Side-chain preferences of a minibinder against an Amycolatopsis DUF4232 protein

The target is a DUF4232 domain-containing protein from Amycolatopsis, possibly represented here by a single domain. Its site spans several strands and neighbouring loops, mixing hydrophobic and charged side chains.

Target sequence: MSLSVGQVELALGHRASVLTLTNRDTTPRKVTDYPDLKVLADDGTPMDIEVKHGTSYFAGDFGPQNLTLQPGEKALAVLSWSATVTSGDKQTGAAISVVPAPGEPAQKQPIETDVGTTGTVTVSSWATKIRM

Starting sequence of the 77-residue helical minibinder: QDPSFEEILELLKENGYDAFLEALNDEEITDEDLEKIFSSMVDGFERMFPDDPERVREVEAFLRARLRLRRQIRALQ

Predicted complex (target, then binder):
Amino acid sequence: MSLSVGQVELALGHRASVLTLTNRDTTPRKVTDYPDLKVLADDGTPMDIEVKHGTSYFAGDFGPQNLTLQPGEKALAVLSWSATVTSGDKQTGAAISVVPAPGEPAQKQPIETDVGTTGTVTVSSWATKIRM
Amino acid sequence: QDPSFEEILELLKENGYDAFLEALNDEEITDEDLEKIFSSMVDGFERMFPDDPERVREVEAFLRARLRLRRQIRALQ
Repeated sequence: MSLSVGQVELALGHRASVLTLTNRDTTPRKVTDYPDLKVLADDGTPMDIEVKHGTSYFAGDFGPQNLTLQPGEKALAVLSWSATVTSGDKQTGAAISVVPAPGEPAQKQPIETDVGTTGTVTVSSWATKIRM
Repeated sequence: QDPSFEEILELLKENGYDAFLEALNDEEITDEDLEKIFSSMVDGFERMFPDDPERVREVEAFLRARLRLRRQIRALQ
């Protein structure tokens, strides 16, 4: 399985990026209900940033799809966050780590996640189509 | 949530945002047609806030971010 990250779109302190998971194997592959995601610091260590499941301002979340990808098929999800600063320490992630299926090695992709003081990012479920 | 963002979202819903969202999700709607809907919404917002051009620019930027995200999603699907 191969993970890719789309260009970050941003407005009004909100950000979104499309995550794409492609089945590069020759057999059907079942994926997790949601991206099994961690936000990483610039030294590659996991940050204390919560990953929530749900709808964002950029994409709906229809819940688990029980998705199996045929060879060459893709699953899409939207990673979103707010850069809001109120009180506390600001955090900025340098990358994400995603486990595509149980027992598979995590895949890393660089993406700057300026979560401000919110301490969270949100992901929608893996799906073959995104509803905006 | 930024309070300015939530206020803009409420005003967008009063100015056809639900129809814009339906158009974003319609596979038969072209980028050109979406630009027309987008322009109509911005024009409505300009009439609503003739003395607040910064708010109009914020709405325009938000709607354009939605259009750019749609293009990415379409290219992947």

Structures and binding effects alike are computed with a model rather than measured. Each step mutates the working design, the best so far, which is initially the starting sequence.

The first step is Y17D/F62W/Q77M. Binder Tyr17 grazes target Tyr57, Phe62 rests on target Ala11 and Leu12, and Gln77 meets target Leu76, Lys129 and the Ile130 backbone. Predicted affinity is greatly reduced. Trp62 turns to target Tyr57, Asp17 and Met77 touch little, and binder Phe5 leaves target Leu12 and His14. Uncovering Leu12 may contribute to the loss.

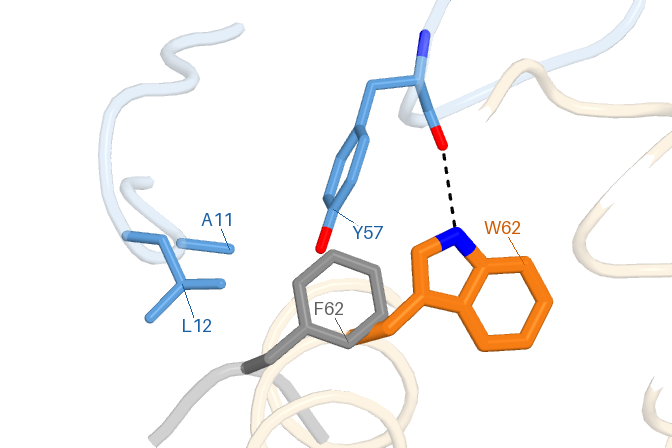
F62W beside target Ala11, Leu12 and Tyr57, with the old side chain gray, the new orange and target residues blue. The close-ups each come from a single predicted structure, whose polar contacts are dashed; the discussion ignores those that don't recur across predictions.

In F5E/L21G/Q77Y, the binder gives up Phe5, lying against target Leu12, His14 and Tyr57, along with Gln77 and Leu21, which brushes target Met132. It is expected to lose affinity relative to the working design. Tyr77 keeps the glutamine's contacts, while Glu5 hydrogen-bonds to target Gly13 and His14 but leaves Tyr57. Lost hydrophobic contact, or a helix loosened by glycine, could be responsible.

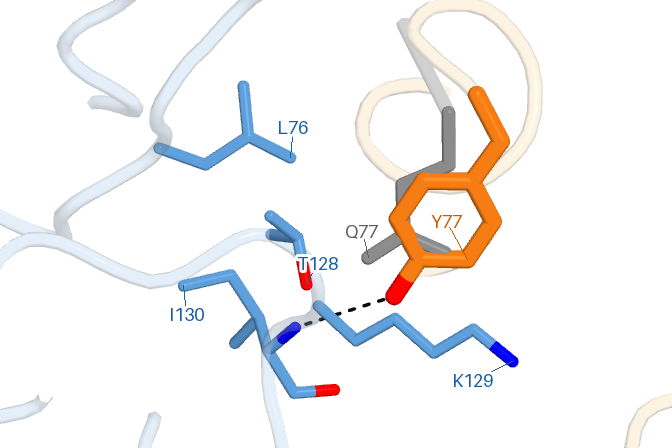
Q77Y with target Leu76, Thr128, Lys129 and Ile130.

Next R66V/Q72F is examined. Binder Arg66 hydrogen-bonds to the target backbone at Tyr57 and Phe58, and Gln72 to target Glu9 and the Gln7 backbone. Modelled binding is diminished. Val66 touches target Phe58 and Phe72 touches Gly6 and Val18, but neither side chain can replace those hydrogen bonds, and those of Gln72 may be particularly missed.

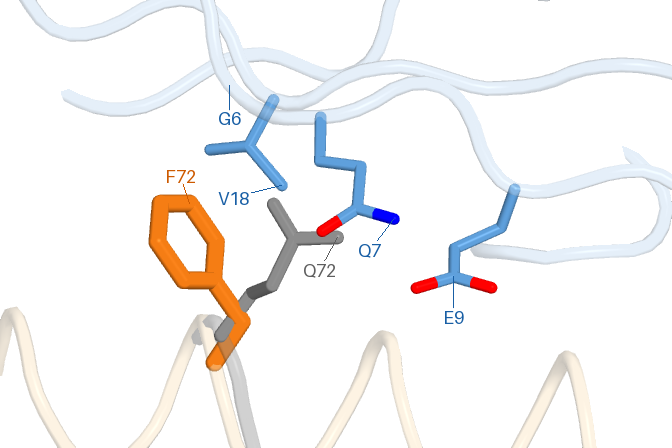
Q72F with target Gly6, Gln7, Glu9 and Val18.

D2M/Q77F alters both ends of the binder, where Asp2 skims target Thr84 and Gln77 bonds to the target's Ile130 backbone. Predicted binding shows no clear shift. Met2 finds no lasting partner, and Phe77 settles against target Lys74 and Leu76. This packing may offset the lost hydrogen bond and a lost salt bridge from binder Glu27 to target Lys129.

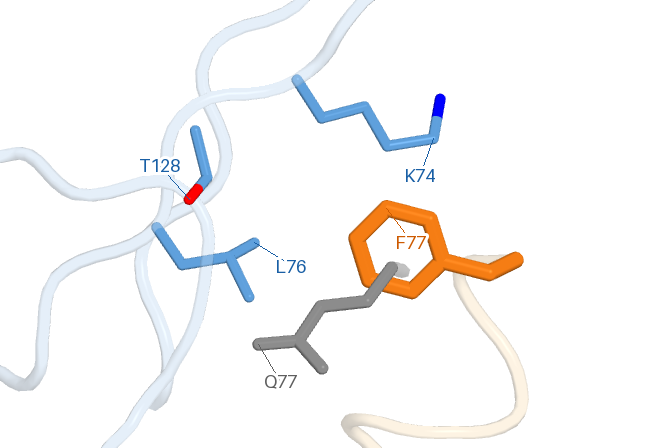
Q77F with target Lys74, Leu76 and Thr128, the old binder superimposed on the new pose.

E22W/N25D/Q77Y changes binder Gln77 again, together with Glu22, salt-bridged to target Arg131, and Asn25, which contacts Arg131 and Met132. The prediction is that binding goes down. Trp22 has no stable contact, Asp25 keeps a backbone bond to target Met132 but stops packing there, and Tyr77 retains only target Lys129. The missing salt bridge is one plausible cost.

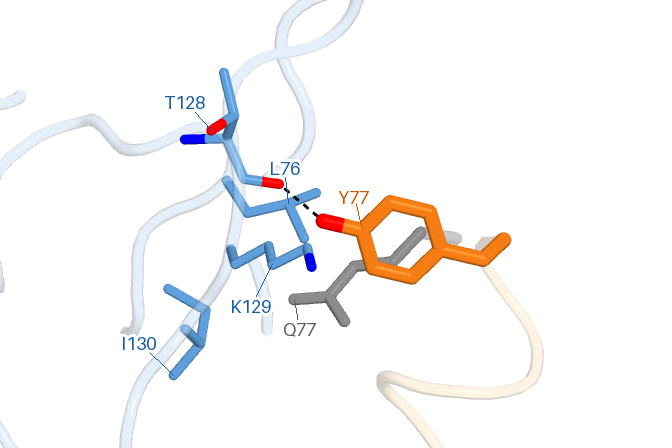
Q77Y near target Leu76, Thr128, Lys129 and Ile130.

F5M/N25F/R66N replaces binder Phe5 beside target Leu12, Asn25 beside Arg131, and Arg66 beside Phe58. The resulting binder is predicted to perform like the working design. Met5 keeps all of the phenylalanine's partners, Phe25 spreads over target Ile130 to Met132, and Asn66 loses the arginine's backbone bonds. Those bonds may be dispensable, although gains and losses could also cancel.

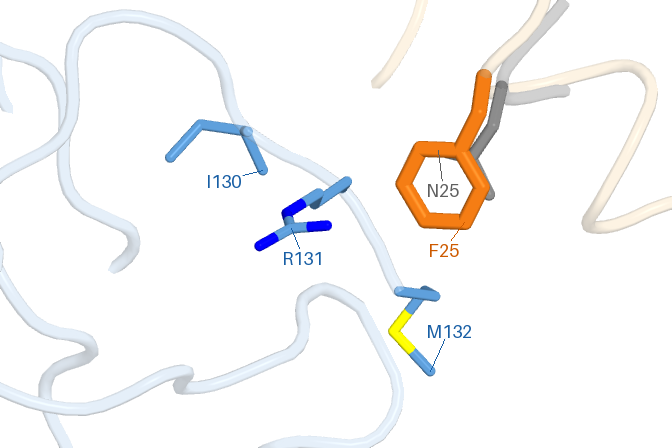
N25F with target Ile130, Arg131 and Met132.

L69V/I73L falls in the binder's fourth helix, where Leu69 contacts target Glu9, Phe58 and Met132, and Ile73 contacts target Val18, Ile130 and Met132. Computed affinity is reduced. Both replacements keep the same partners, so the contacts do not explain the result; side-chain shape or valine's weaker helix preference may matter.

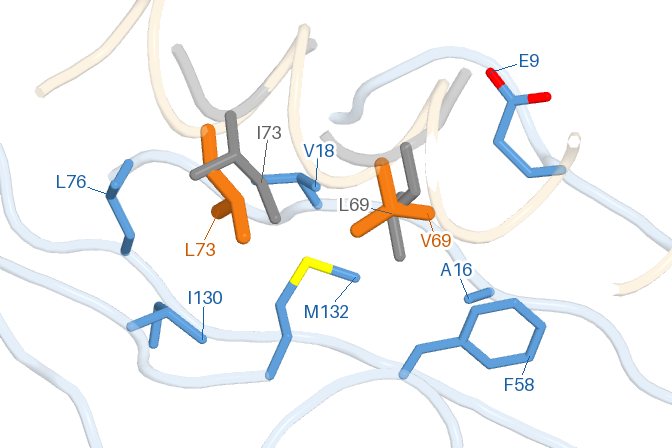
L69V/I73L with target Glu9, Val18, Phe58, Ile130 and Met132.

N25Y/L69N/Q77E changes binder Asn25 and Leu69, both touching target Met132, and Gln77 beside target Lys129. A large loss in affinity is expected. The binder can no longer be placed reliably, so its new contacts are unknown. A polar asparagine in the largely hydrophobic surroundings of position 69 is a reasonable suspect.

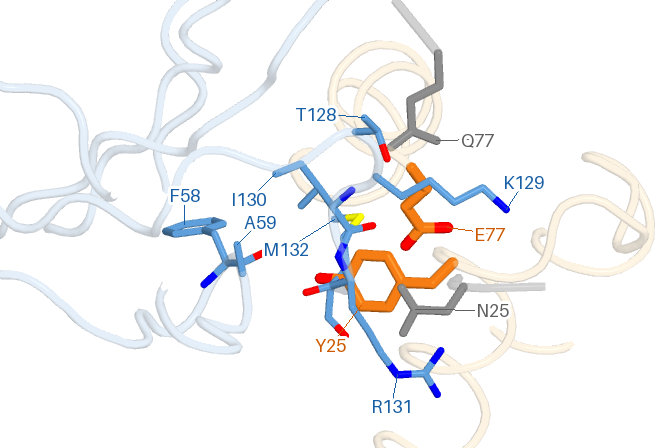
N25Y/Q77E superimposed on the earlier pose, with target Phe58 and Thr128 to Met132.

The following step examines R68N/Q72E/Q77K. Binder Arg68 forms a salt bridge with target Glu9, Gln72 hydrogen-bonds to the same residue, and Gln77 lies against target Lys129. Predicted binding is diminished. Asn68 keeps a hydrogen bond without the charge pairing, Glu72 brings a negative charge close to Glu9, and Lys77 disengages. Poorer charge complementarity is the likely reason.

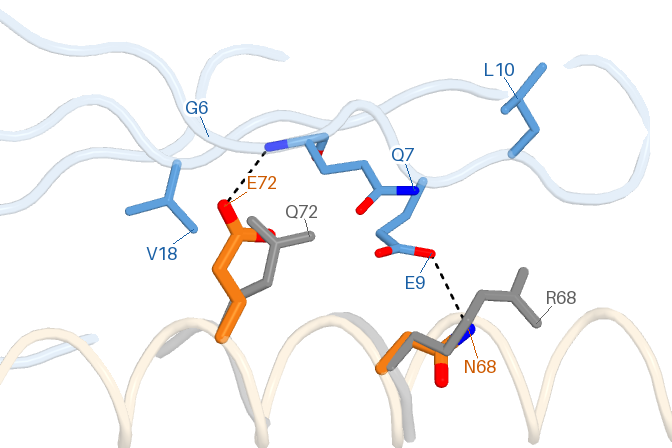
R68N/Q72E with target Gly6, Gln7 and Glu9.

E6Y/Y17H concerns two binder neighbours of target Tyr57: Glu6 hydrogen-bonds to it and Tyr17 touches it lightly. Modelled binding moves downward. Neither new residue holds a contact, which suggests that engaging this tyrosine is useful, though the two mutations cannot be separated.

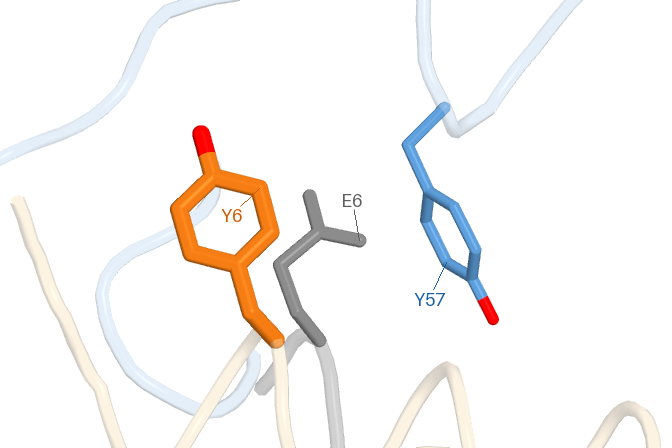
E6Y with target Tyr57.

In L24E/A65V, binder Leu24 starts against target Met132, and Ala65 only just reaches the target strand from Glu9 to Ala11. Binding is predicted to fall. Val65 packs more fully on that strand and on target Phe58, while Glu24 stays beside Met132. A carboxylate probably suits methionine poorly, and the branched valine may crowd the interface.

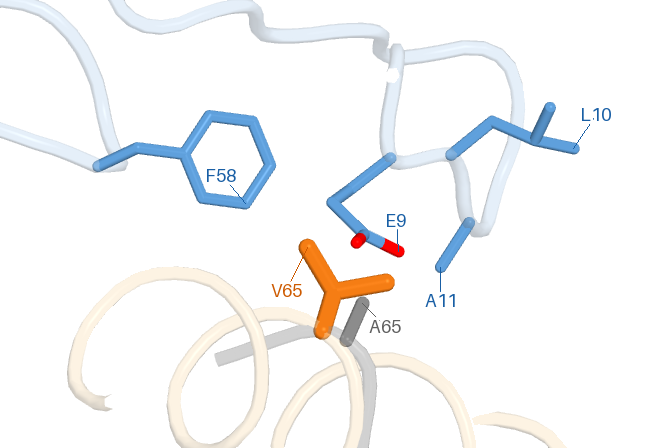
A65V with target Glu9, Leu10, Ala11 and Phe58.

Q1K/R70Y replaces binder Gln1, hydrogen-bonded to target Tyr57, and Arg70, which leans on target Met132. In the model, this binder performs about as well as the working design. Lys1 lets go and Tyr70 preserves the Met132 contact, suggesting that the terminal hydrogen bond contributes little.

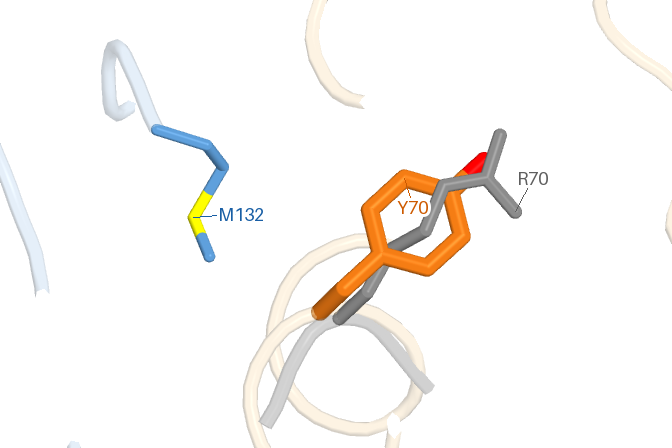
R70Y with target Met132.

R66L/L69Y/I73M alters successive turns of the binder's fourth helix, which together cover target Phe58, Met132, Val18 and Ile130. Predicted affinity is sharply reduced. No dependable arrangement of the complex emerges. Tyrosine may be too bulky for position 69, but there are no contacts to confirm this.

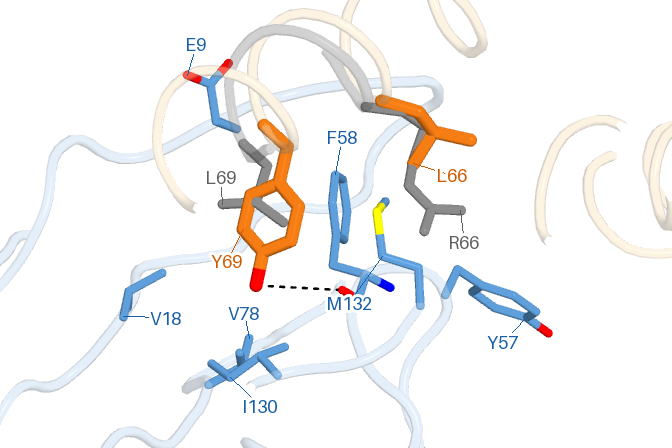
R66L/L69Y with target Glu9, Val18, Tyr57, Phe58 and Met132.

F5M/R66M/L76A changes binder Phe5, on target Leu12, His14 and Tyr57, and Arg66, bonded to the target backbone at Tyr57 and Phe58. It also shortens binder Leu76, which meets target Val18, Lys74 and Leu76. A gain in affinity is expected, and this variant becomes the working design. Met5 retains its partners, Met66 spans target Phe58 and Met132, and Ala76 still touches target Leu76. Binder Asp2 also gains hydrogen bonds to target His14 and Tyr57. Flexible, nonpolar methionine may fit well between Phe58 and Met132, although no mutation can be credited alone.

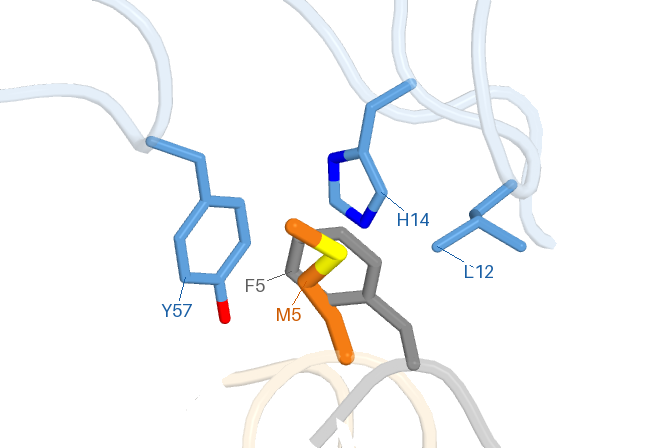
F5M with target Leu12, His14 and Tyr57.

On this background, N25E/E27P/E58S replaces binder Asn25 beside target Arg131 and Met132, Glu27 paired with Lys129, and Glu58 against Leu12. Predicted binding is essentially flat. Glu25 keeps the backbone bond to target Met132, Pro27 gives up the salt bridge, and Ser58 scarcely reaches target Leu12. The Lys129 pairing therefore seems inessential.

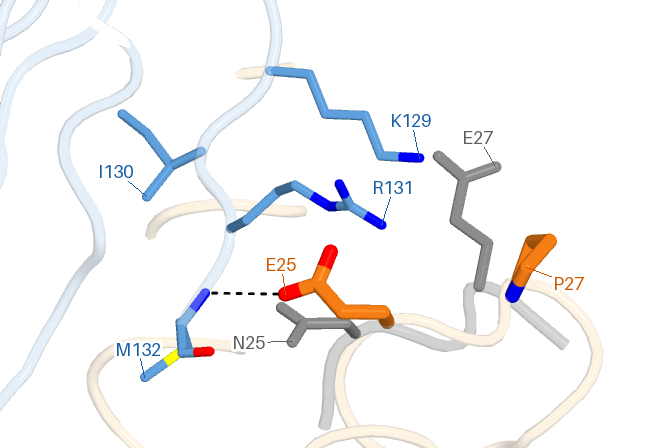
N25E/E27P with target Lys129 to Met132.

L21F/A65R/R70V involves binder Leu21 and Arg70, which respectively brush and press against target Met132, and Ala65, close to target Glu9 to Ala11 and Phe58. This binder is predicted to underperform the working design by a wide margin. Arg65 bonds to the target's Leu10 backbone and Val70 stays on Met132, but Phe21 has no steady partner and binder Asp2 loses its hydrogen bonds. Accommodating arginine in an alanine's space may displace the binder.

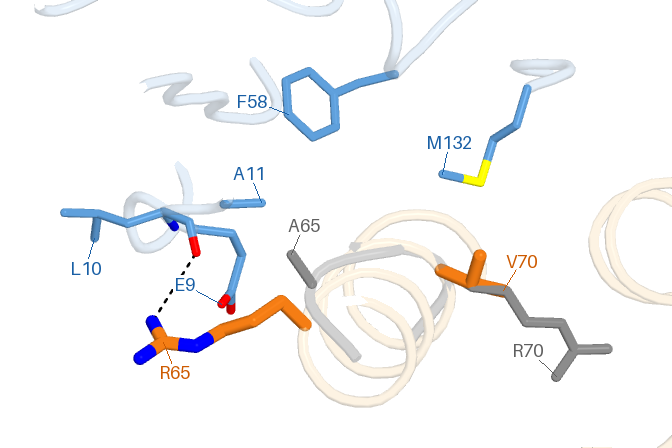
A65R/R70V with target Glu9 to Ala11, Phe58 and Met132.

L9V/M66I/L69F changes binder Leu9, on target Tyr57, and Met66 and Leu69, which share target Phe58 and Met132. Computed affinity is reduced. Phe69 additionally reaches target Ser17, Val18 and Val78, but Ile66 loses Met132. Val9 still touches Tyr57, whereas binder Asp2 and Glu6 lose their hydrogen bonds to it. The larger ring may make its contacts at the expense of fit elsewhere.

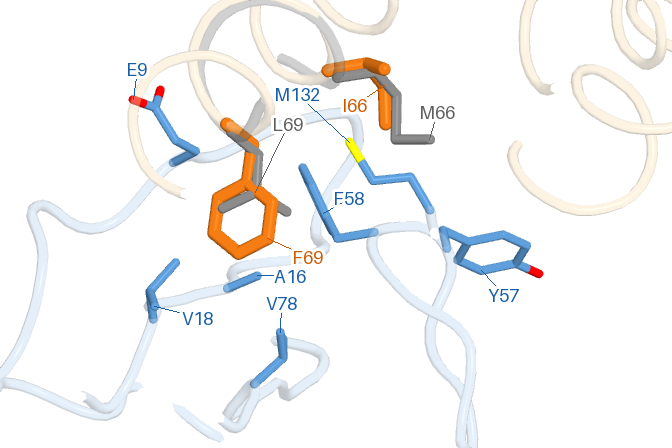
M66I/L69F with target Ala16, Val18, Phe58, Val78 and Met132.

S4R/A61E replaces binder Ser4, which has no regular target partner, and Ala61, which grazes target Ala11. The binder is expected to gain affinity, and both mutations are kept. Arg4 and Glu61 both lie against target Leu12, and Glu61 also packs against Ala11 and hydrogen-bonds to the Leu12 backbone. Binder Ile8 leaves Leu12, and Phe62 shifts toward target Tyr57. The longer side chains plausibly enclose Leu12 with their aliphatic stems, though their separate contributions are unknown.

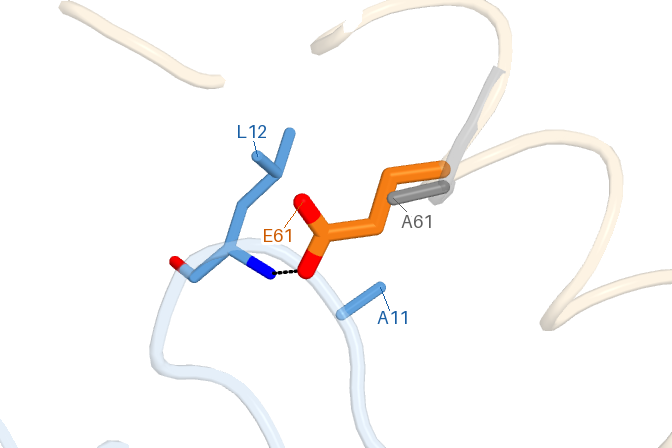
A61E with target Ala11 and Leu12.

This design is the best overall. It carries S4R/F5M/A61E/R66M/L76A and is predicted to bind far better than the start, with a confidently modelled interface.

Final sequence: QDPRMEEILELLKENGYDAFLEALNDEEITDEDLEKIFSSMVDGFERMFPDDPERVREVEEFLRAMLRLRRQIRAAQ

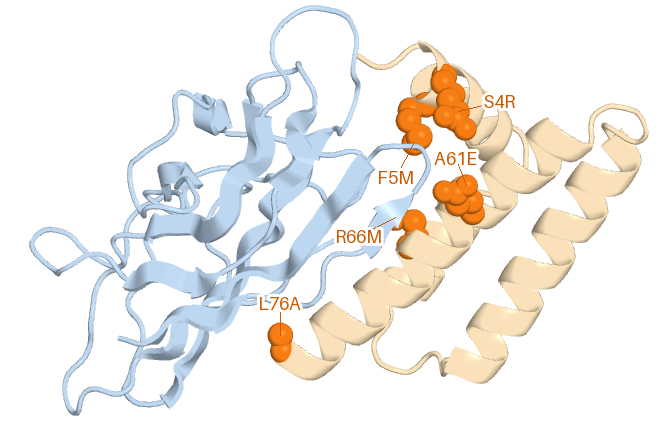
The final complex, with the target pale blue, the binder pale orange and side chains that differ from the start as orange spheres.

The predictions favor a binder whose fourth helix lays nonpolar side chains over target Phe58, Ile130 and Met132: methionine at 66, leucine at 69 and isoleucine at 73, supported by Leu24 from the second helix. Target Glu9 is best served by binder Arg68 and Gln72, a positive charge and a neutral hydrogen-bond donor. Around target Leu12, His14 and Tyr57, they favor long side chains at binder positions 4, 5 and 61, with hydrogen bonds from Asp2 and Glu6. Binder positions 1 and 27 appear more tolerant.

They disfavor polar, aromatic or shorter residues at binder position 69, enlargement of Ala65, and negative charge at 24 or 72. Because every step combines mutations, these preferences remain inferences, but they suggest that shape and charge matter more at this site than simply touching more of the target.